How does a small protein hold on to a surface that is part grease and part charge? That was the problem posed by a DUF6647 domain-containing protein from Pseudomonadota. The site offered helices rich in aliphatic and aromatic side chains, bordered by loops carrying small, polar and acidic residues. A binder had to cover the former without stranding the polar groups away from water.

The target sequence was: MQDLLTVMAIWLSVNFGLPAIDEKPRIEFVSAARMAEVRRERLAAERSHGVVEIGQGTSPDTGHEFHAIYDDVSRTIYLPSDWTPASSAHVSMLLHEMVHHLQNAGALKYECSEARERPAYQAQARWLELFGKKLEEEFKIDPMTILVRTSCMY

The starting design, a minibinder of 79 residues with a leading loop and two helices, was: NDDDDEEDTFYVPPLQRKILIRQALDAIASLIDQIEDLIAAIASGKLSKGETKETARETKHKLGLIKILIRIIRKLLRQ

Modelled complex:
Amino acid sequence: MQDLLTVMAIWLSVNFGLPAIDEKPRIEFVSAARMAEVRRERLAAERSHGVVEIGQGTSPDTGHEFHAIYDDVSRTIYLPSDWTPASSAHVSMLLHEMVHHLQNAGALKYECSEARERPAYQAQARWLELFGKKLEEEFKIDPMTILVRTSCMY
Amino acid sequence: NDDDDEEDTFYVPPLQRKILIRQALDAIASLIDQIEDLIAAIASGKLSKGETKETARETKHKLGLIKILIRIIRKLLRQ
Repeated sequence: MQDLLTVMAIWLSVNFGLPAIDEKPRIEFVSAARMAEVRRERLAAERSHGVVEIGQGTSPDTGHEFHAIYDDVSRTIYLPSDWTPASSAHVSMLLHEMVHHLQNAGALKYECSEARERPAYQAQARWLELFGKKLEEEFKIDPMTILVRTSCMY
Repeated sequence: NDDDDEEDTFYVPPLQRKILIRQALDAIASLIDQIEDLIAAIASGKLSKGETKETARETKHKLGLIKILIRIIRKLLRQ
């Protein structure tokens, strides 16, 4: 885990200009029930912007919705209990949340929560391409859904 | 646009480049040690067929990480 986080931090700094922060996030593996609770708490904290973040899509291995969440207060990445480093899709979900850790730890400012999501999806897609995968195919997400998730609504 | 990926790389000041290259080399060394352990586990004959397949996938993924780190080091050295 620690070596993977180090590789991701270096790769994100060099290829996406994200802050070179030495502090690593905490990693917690949680049940589906706990993940749903964490998601509700995070959405309640963000409701002032009027945008609800939809889950990352369906796991290619199980067909279930599969989420990872970053909590900026505790600097914790929550992963599903069946997460494995042997799955490129699962690793790309960790990369997505690692972007949020660097954004938070580097105190980066964004116009809206969707603008914060745009670098995370861009990095996730490019990471998957290194392993011969496409984001939309791996997670069964159509391009319009990504556009909505990454565009500020005024 | 494969040739243009290097032009999209963000500039890194010389001292920070040295730090990142050292960190990348240290990560490569650690990943090689982990790969040796995974190969020894496969060679032990003690893994199930399912465990062997999972271990081989993890090994392949760690090799991919080493390739990424080497590409990063080359990008930093070209600045």

Every structure and binding effect here came from computation, not measurement.

## Round 1: positions 9, 68 and 71

The binder received isoleucine in place of Thr9, leucine in place of Ile68 and methionine in place of Arg71. Ile68, on the second helix, had nestled against the target's Trp11, Trp127, Leu130 and Phe131, while Thr9 and Arg71 only grazed target Val14 and Leu130, respectively.

The variant's predicted grip was looser than before. It could not be placed reliably on the target. Leucine may have fitted the aromatic patch less well, but no edit was tested alone.

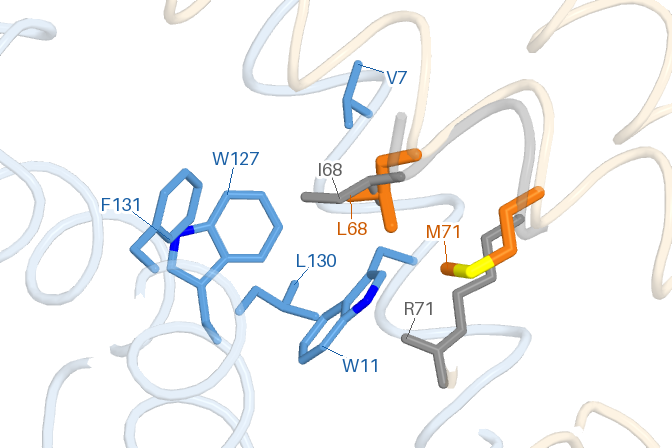
Leucine in place of Ile68 and methionine in place of Arg71 near target Trp11, Trp127 and Leu130, with old side chains gray, new ones orange and target residues blue. Dashes in these pictures mark polar contacts in a single prediction; some don't hold up in repeat predictions, and the text doesn't count them.

## Round 2: positions 58, 69 and 76

Next came methionine in place of Glu58, glycine in place of Leu69 and tryptophan in place of Leu76, all on the second helix. Glu58 had brushed target Pro85 and Ala86, and the leucines had rested on target Val7 and Val14, respectively.

Computed binding deteriorated against the starting design, and no trustworthy arrangement emerged. Glycine removes a packing side chain and destabilizes helices, making it one plausible culprit.

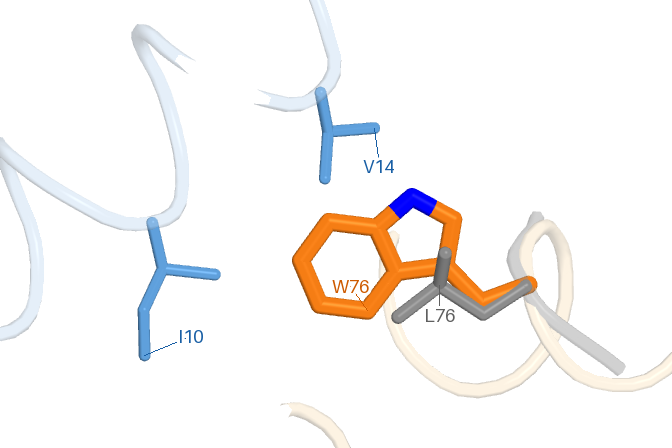
Tryptophan in place of Leu76, overlaid on the earlier design's pose, near target Ile10 and Val14.

## Round 3: position 68

Phenylalanine in place of Ile68 changed only the residue facing the target's Trp11, Trp127, Leu130 and Phe131.

This seemed to hurt predicted binding badly. The new contacts were uncertain, but the ring was probably too large or the wrong shape. Aromatic neighbours do not guarantee room for another aromatic.

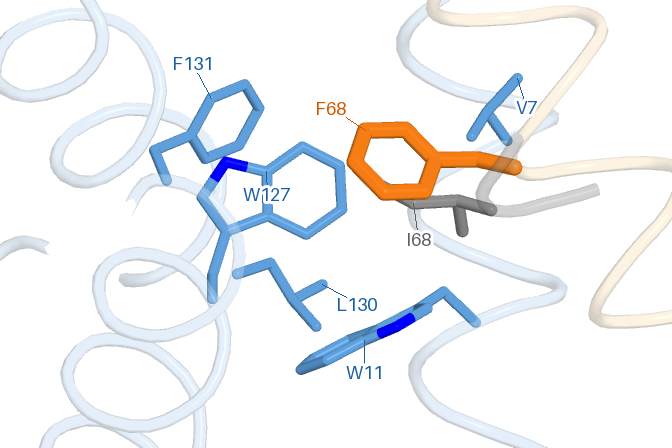
Phenylalanine in place of Ile68 near target Trp11, Trp127 and Phe131.

## Round 4: positions 19 and 57

This round paired lysine in place of Ile19 with aspartate in place of Arg57. Ile19, on the first helix, had no lasting partner, and Arg57, on the second, had skimmed target Ala86.

The binder bearing both outperformed the starting design in the predictions and became the best design so far. Lys19 formed a salt bridge with target Asp22, while Asp57 still only skimmed Ala86. The new charge pair was a likely contributor, although the edits were never separated.

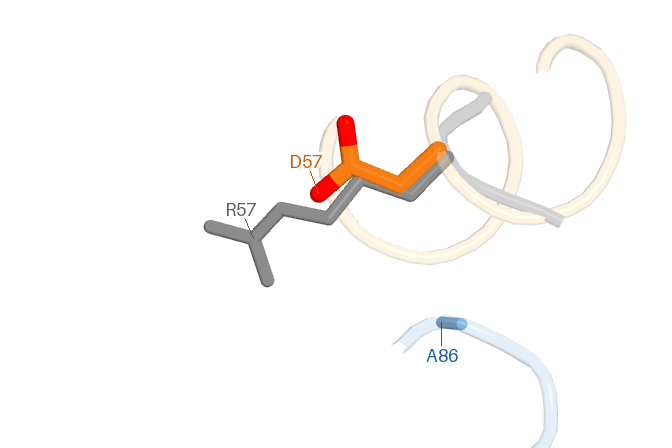
Aspartate in place of Arg57 near target Ala86.

## Round 5: position 8

Glutamate in place of Asp8 lengthened a loop side chain that had formed a salt bridge with target Arg126.

By the predictions, this binder may well have bound just as before, and the edit was not kept. Glu8 held no consistent contact, suggesting that the bridge was worth little.

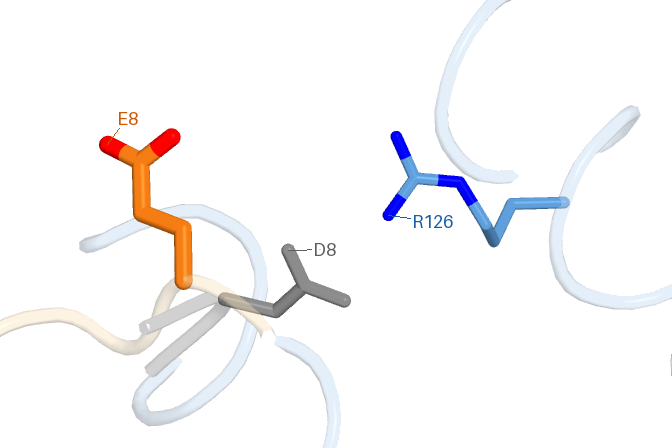
Glutamate in place of Asp8 near target Arg126.

## Round 6: positions 8, 58 and 72

The edits were glutamine in place of Asp8, aspartate in place of Glu58 and arginine in place of Ile72. Asp8 had paired with target Arg126, Glu58 had brushed target Pro85 and Ala86, and Ile72 had leaned on target Ile10 and Trp11.

What they did, basically, was sharply reduce computed binding. No dependable complex resulted. A long, charged arginine against that nonpolar surface was a reasonable suspect.

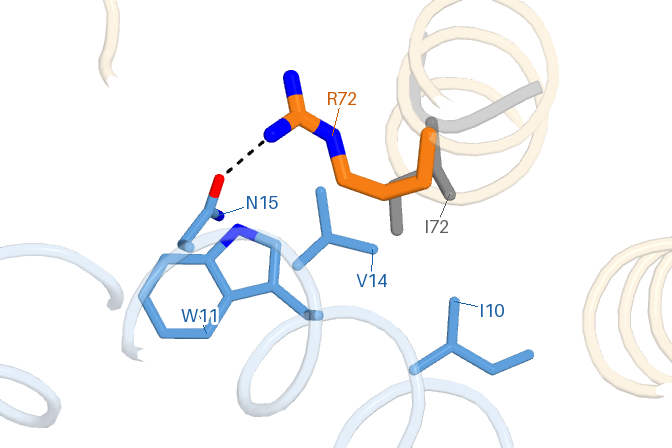
Arginine in place of Ile72 near target Ile10 and Trp11.

## Round 7: position 10

Tyrosine in place of Phe10 added a hydroxyl in the binder's loop. Phe10 had lain across target Asn15, Phe16 and Gly17, its backbone hydrogen-bonded to that of target Val14.

The modelled grip was no tighter or looser, and Phe10 stayed. Tyrosine made the same contacts, so its hydroxyl apparently added nothing.

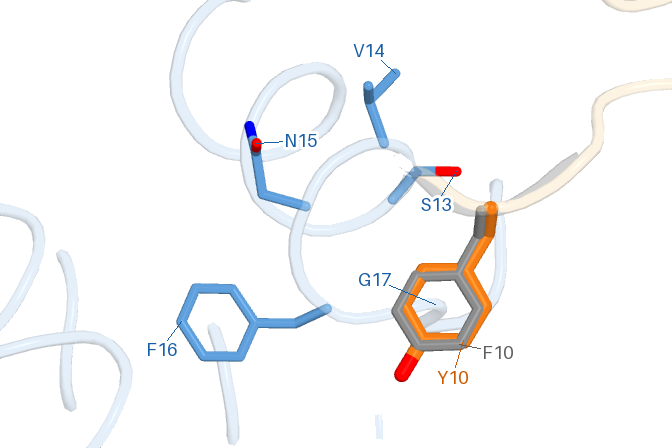
Tyrosine in place of Phe10 near target Val14, Asn15, Phe16 and Gly17.

## Round 8: positions 61, 75 and 76

The second helix took tryptophan in place of His61, tyrosine in place of Lys75 and valine in place of Leu76. His61 had sat against target Val91 and Phe131, Lys75 had hydrogen-bonded to target Asn15, and Leu76 had lightly met target Val14.

Predicted binding deteriorated steeply against the best design so far, leaving the binder's placement unresolved. Crowding by tryptophan or loss of the lysine's hydrogen bond could have contributed.

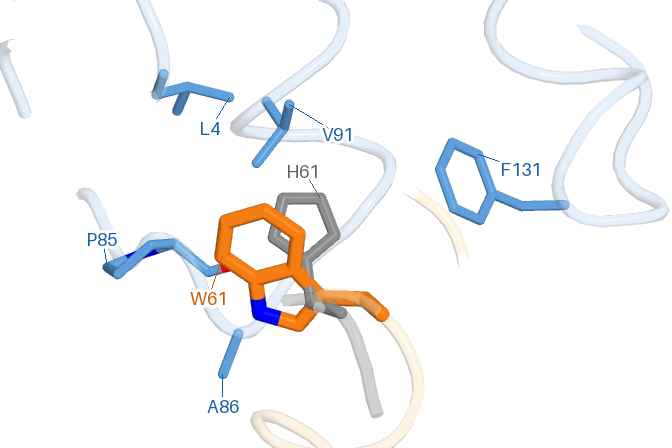
Tryptophan in place of His61 near target Val91 and Phe131.

## Round 9: position 8

Leucine in place of Asp8 removed the charge that had paired with target Arg126.

This seemed not to matter for computed binding, and Asp8 remained. Leucine only grazed target Val14, Asn15 and Arg126. Again the salt bridge looked dispensable, perhaps because water competed for both charges.

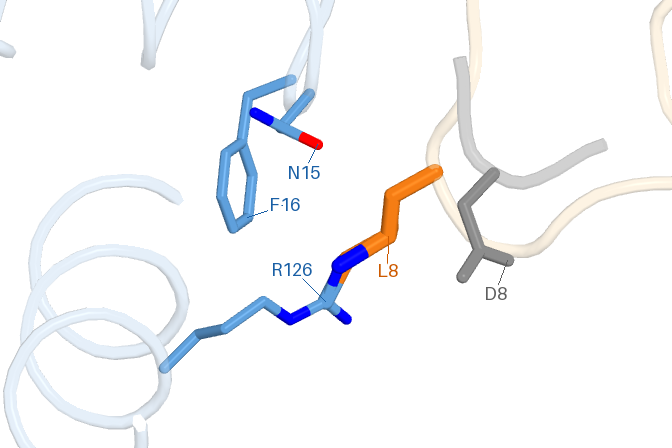
Leucine in place of Asp8 near target Asn15 and Arg126.

## Round 10: position 72

Tyrosine in place of Ile72 put a ring where isoleucine had met target Ile10 and Trp11.

This binder was predicted to underperform the best design so far by a wide margin, and it found no convincing position. Taken with the arginine variant, that suggested little room for large side chains here.

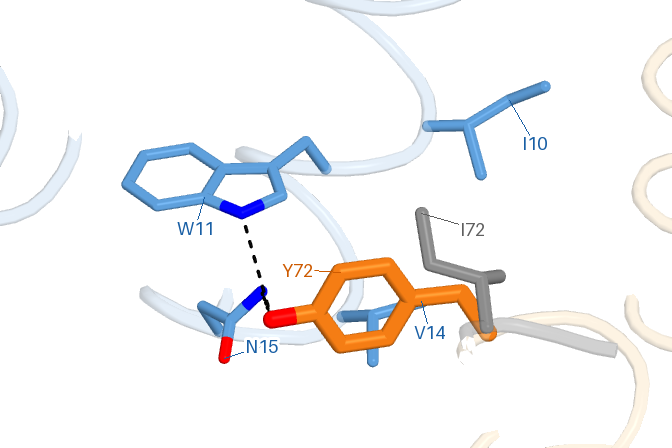
Tyrosine in place of Ile72 near target Ile10 and Trp11.

## Round 11: positions 8, 10 and 27

Asparagine in place of Asp8 came with glutamate in place of Phe10 and tyrosine in place of Ala27. Asp8 had paired with target Arg126, Phe10 had covered the target's stretch from Val14 to Gly17, and Ala27 had just reached target Asp3.

The binder may well have bound far less avidly, according to the calculations, which gave no reliable geometry. Since position 8 had tolerated change, suspicion fell on the ring lost at 10 or the bulk added at 27.

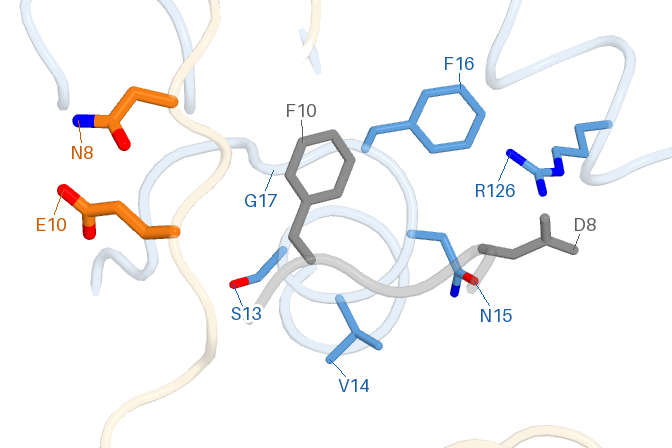
Glutamate in place of Phe10 and asparagine in place of Asp8, overlaid on the earlier design's pose, near target Asn15, Phe16 and Arg126.

## Round 12: position 64

Tryptophan in place of Gly64 put a large side chain on the second helix, where glycine had scarcely met target Phe131.

Its basic effect was to reduce predicted binding. The ring did settle on target Trp127, Leu130 and Phe131, while binder Lys62 gained a salt bridge to target Asp3 and binder Ile72 reached target Val14. But the binder's Lys19, Ser30 and His61 lost their respective contacts with target Asp22, Asp3 and Val91. The tryptophan probably acted as a wedge, shifting the whole binder.

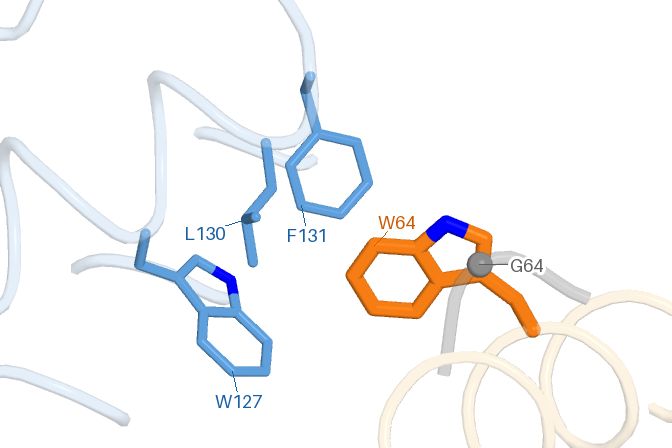
Tryptophan in place of Gly64 near target Trp127, Leu130 and Phe131.

## Round 13: position 61

Isoleucine in place of His61 exchanged a polar ring, which had rested on target Val91 and Phe131, for a branched hydrocarbon.

The predicted grip was far tighter, and this became the best design so far. Ile61 tucked against the target's loop at Ala86, Ser87 and Ser88, and binder Asp57 closed onto Ala86. A compact nonpolar group probably fitted this corner better and cost less to take out of water.

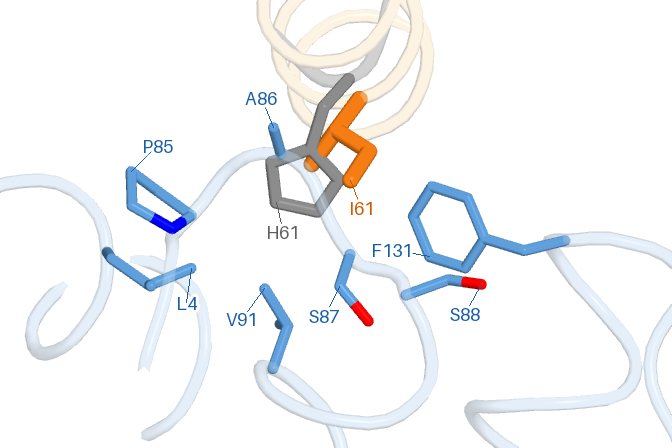
Isoleucine in place of His61 near target Ala86, Ser87, Ser88 and Val91.

## Round 14: positions 20, 27 and 72

The binder took phenylalanine in place of Leu20, threonine in place of Ala27 and serine in place of Ile72. On the first helix, Leu20 had brushed target Ile10 and Val14, and Ala27 by now had no stable partner. Ile72 had pressed on target Ile10 and Trp11.

Computed binding improved over the best design so far, and all three edits were carried forward. Phe20 lay against target Ile10, Ser13 and Ala20, and Thr27 against target Asp3, whereas Ser72 only skimmed target Ile10, Trp11 and Asn15. The binder's Asp8, Gln16 and Ile68 also gained packing with target Arg126, Ala20 and Val7, respectively. More bulk on one helix and less on the other may have seated the pair better, though no single edit could be credited.

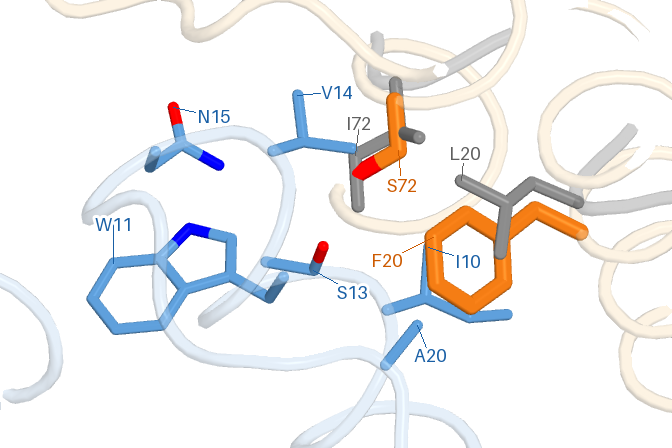
Serine in place of Ile72 and phenylalanine in place of Leu20 near target Ile10, Trp11, Ser13 and Ala20.

## Round 15: position 54

Methionine in place of Glu54 changed a second-helix residue that had hydrogen-bonded to target Thr84.

The edit seemed to make no difference to predicted binding and was set aside. Methionine made only glancing contact with target Thr84 and Ala86, so the hydrogen bond appeared to contribute little.

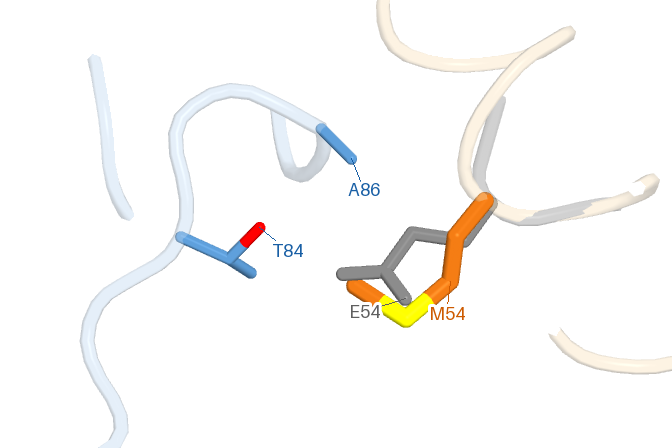
Methionine in place of Glu54 near target Thr84 and Ala86.

## Round 16: positions 20, 61 and 65

Here the edits were tyrosine in place of Phe20, phenylalanine in place of Ile61 and methionine in place of Leu65. Phe20 had touched target Ile10, Ser13 and Ala20. Ile61 had met target Ala86 through Ser88 and Phe131, and Leu65 had covered target Leu4, Val7 and Trp127.

This binder underperformed the best design so far in the modelling. Tyr20 kept its packing and added a hydrogen bond to target Ser13, but Phe61 moved to target Leu4, Pro85 and Val91, and Met65 let go of target Trp127. The binder's Glu54, Asp57 and Glu58 lost contacts at target Thr84 and Ala86. Possibly the ring at 61 pushed the helix off that loop.

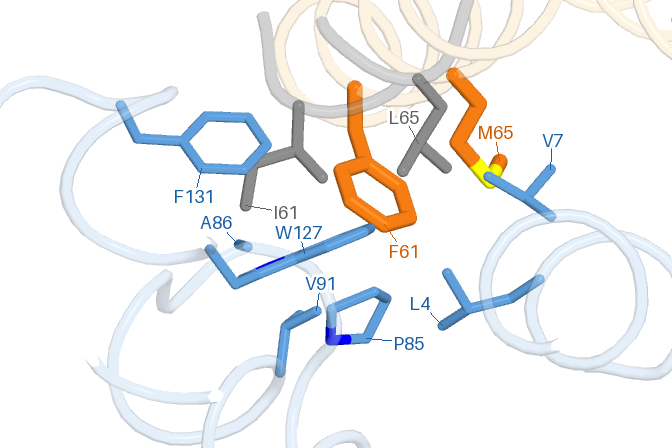
Phenylalanine in place of Ile61 and methionine in place of Leu65 near target Leu4, Val7, Val91 and Trp127.

## Round 17: positions 27 and 75

Tyrosine in place of Thr27 accompanied tryptophan in place of Lys75. Thr27 had rested on target Asp3, while Lys75 had lain along target Val14 and hydrogen-bonded to target Asn15.

As computed, this binder may well have bound much less avidly. Tyr27 packed against target Asp3 and Thr6, hydrogen-bonding to the latter, but Trp75 found no lasting partner. Binder Asp8 also lost target Arg126, and binder Leu65 lost target Val7. The local gain apparently could not pay for the wider losses.

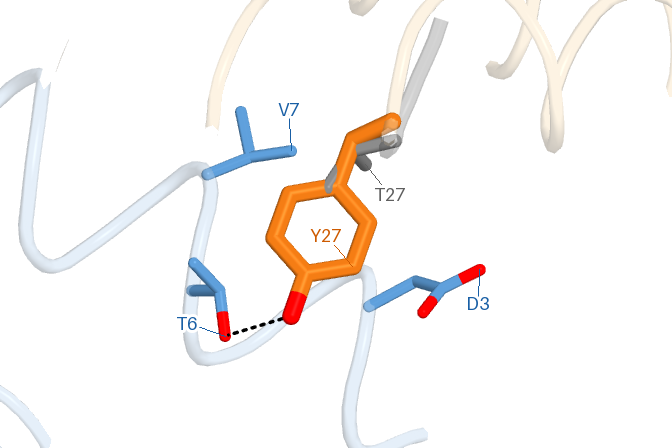
Tyrosine in place of Thr27 near target Asp3, Thr6 and Val7.

## Round 18: position 54

Alanine in place of Glu54 trimmed away the group that had hydrogen-bonded to target Thr84.

What this did, basically, was leave predicted binding as it was, so Glu54 stayed. Alanine merely brushed target Ala86, again suggesting that the hydrogen bond was optional.

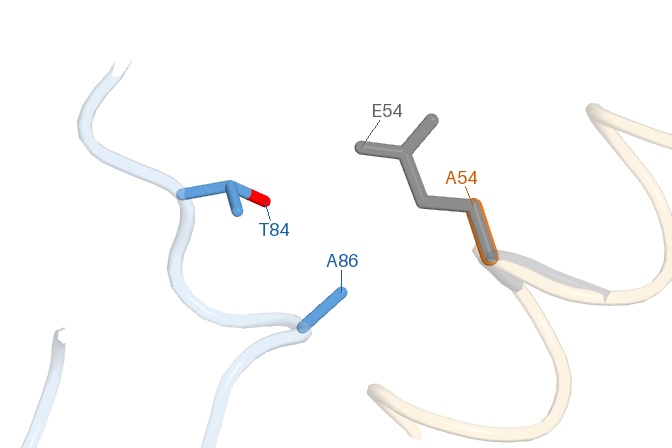
Alanine in place of Glu54 near target Thr84 and Ala86.

## Round 19: position 58

Alanine in place of Glu58 shortened a side chain that by now lay against target Pro85 and Ala86.

The expected grip was about the same, and the edit was not adopted. Ala58 still met target Ala86 but no longer Pro85, and binder Asp8 lost its packing on target Arg126. The acid group at 58 was presumably unnecessary.

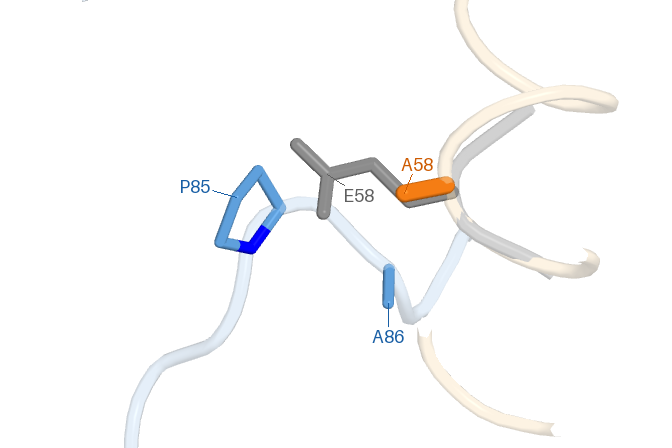
Alanine in place of Glu58 near target Pro85 and Ala86.

## What the predictions favored

The best design overall came from round 14. It carried Lys19, Phe20, Thr27, Asp57, Ile61 and Ser72, had a confidently modelled interface, and was predicted to bind far better than the start.

Its sequence was: NDDDDEEDTFYVPPLQRKKFIRQALDTIASLIDQIEDLIAAIASGKLSKGETKETADETKIKLGLIKILIRSIRKLLRQ

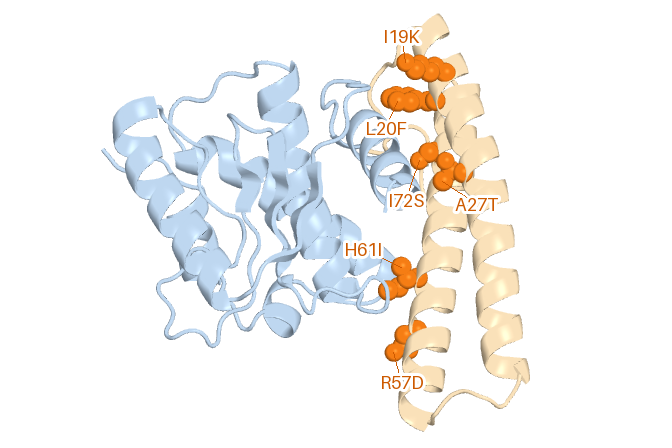
The whole final complex, with the target pale blue, the binder pale orange and side chains that differ from the start as orange spheres.

So what did this target want? The predictions favored a stripe of medium-sized aliphatic residues along the binder's second helix: Ile61, Leu65, Ile68 and Leu69. Isoleucine at 61 gave the only gain traceable to a single edit. Around that stripe, they favored phenylalanine or tyrosine at 10, Lys19 facing target Asp22 in company with Asp57, and the combination of Phe20, Thr27 and a small Ser72. The best design also kept hydrogen bonds from Lys75 to target Asn15 and from Ser30 and Gln34 to target Asp3, though none was tested alone. The binder's acids at 8, 54 and 58 each looked replaceable.

Above all, the predictions disfavored misplaced bulk. Tryptophan at 64, phenylalanine at 68 and tyrosine at 72 each weakened computed binding alone, and large rings at 27, 61 and 75 appeared only in losing combinations. The favored side chains were those that filled the available space while leaving the rest of the interface seated.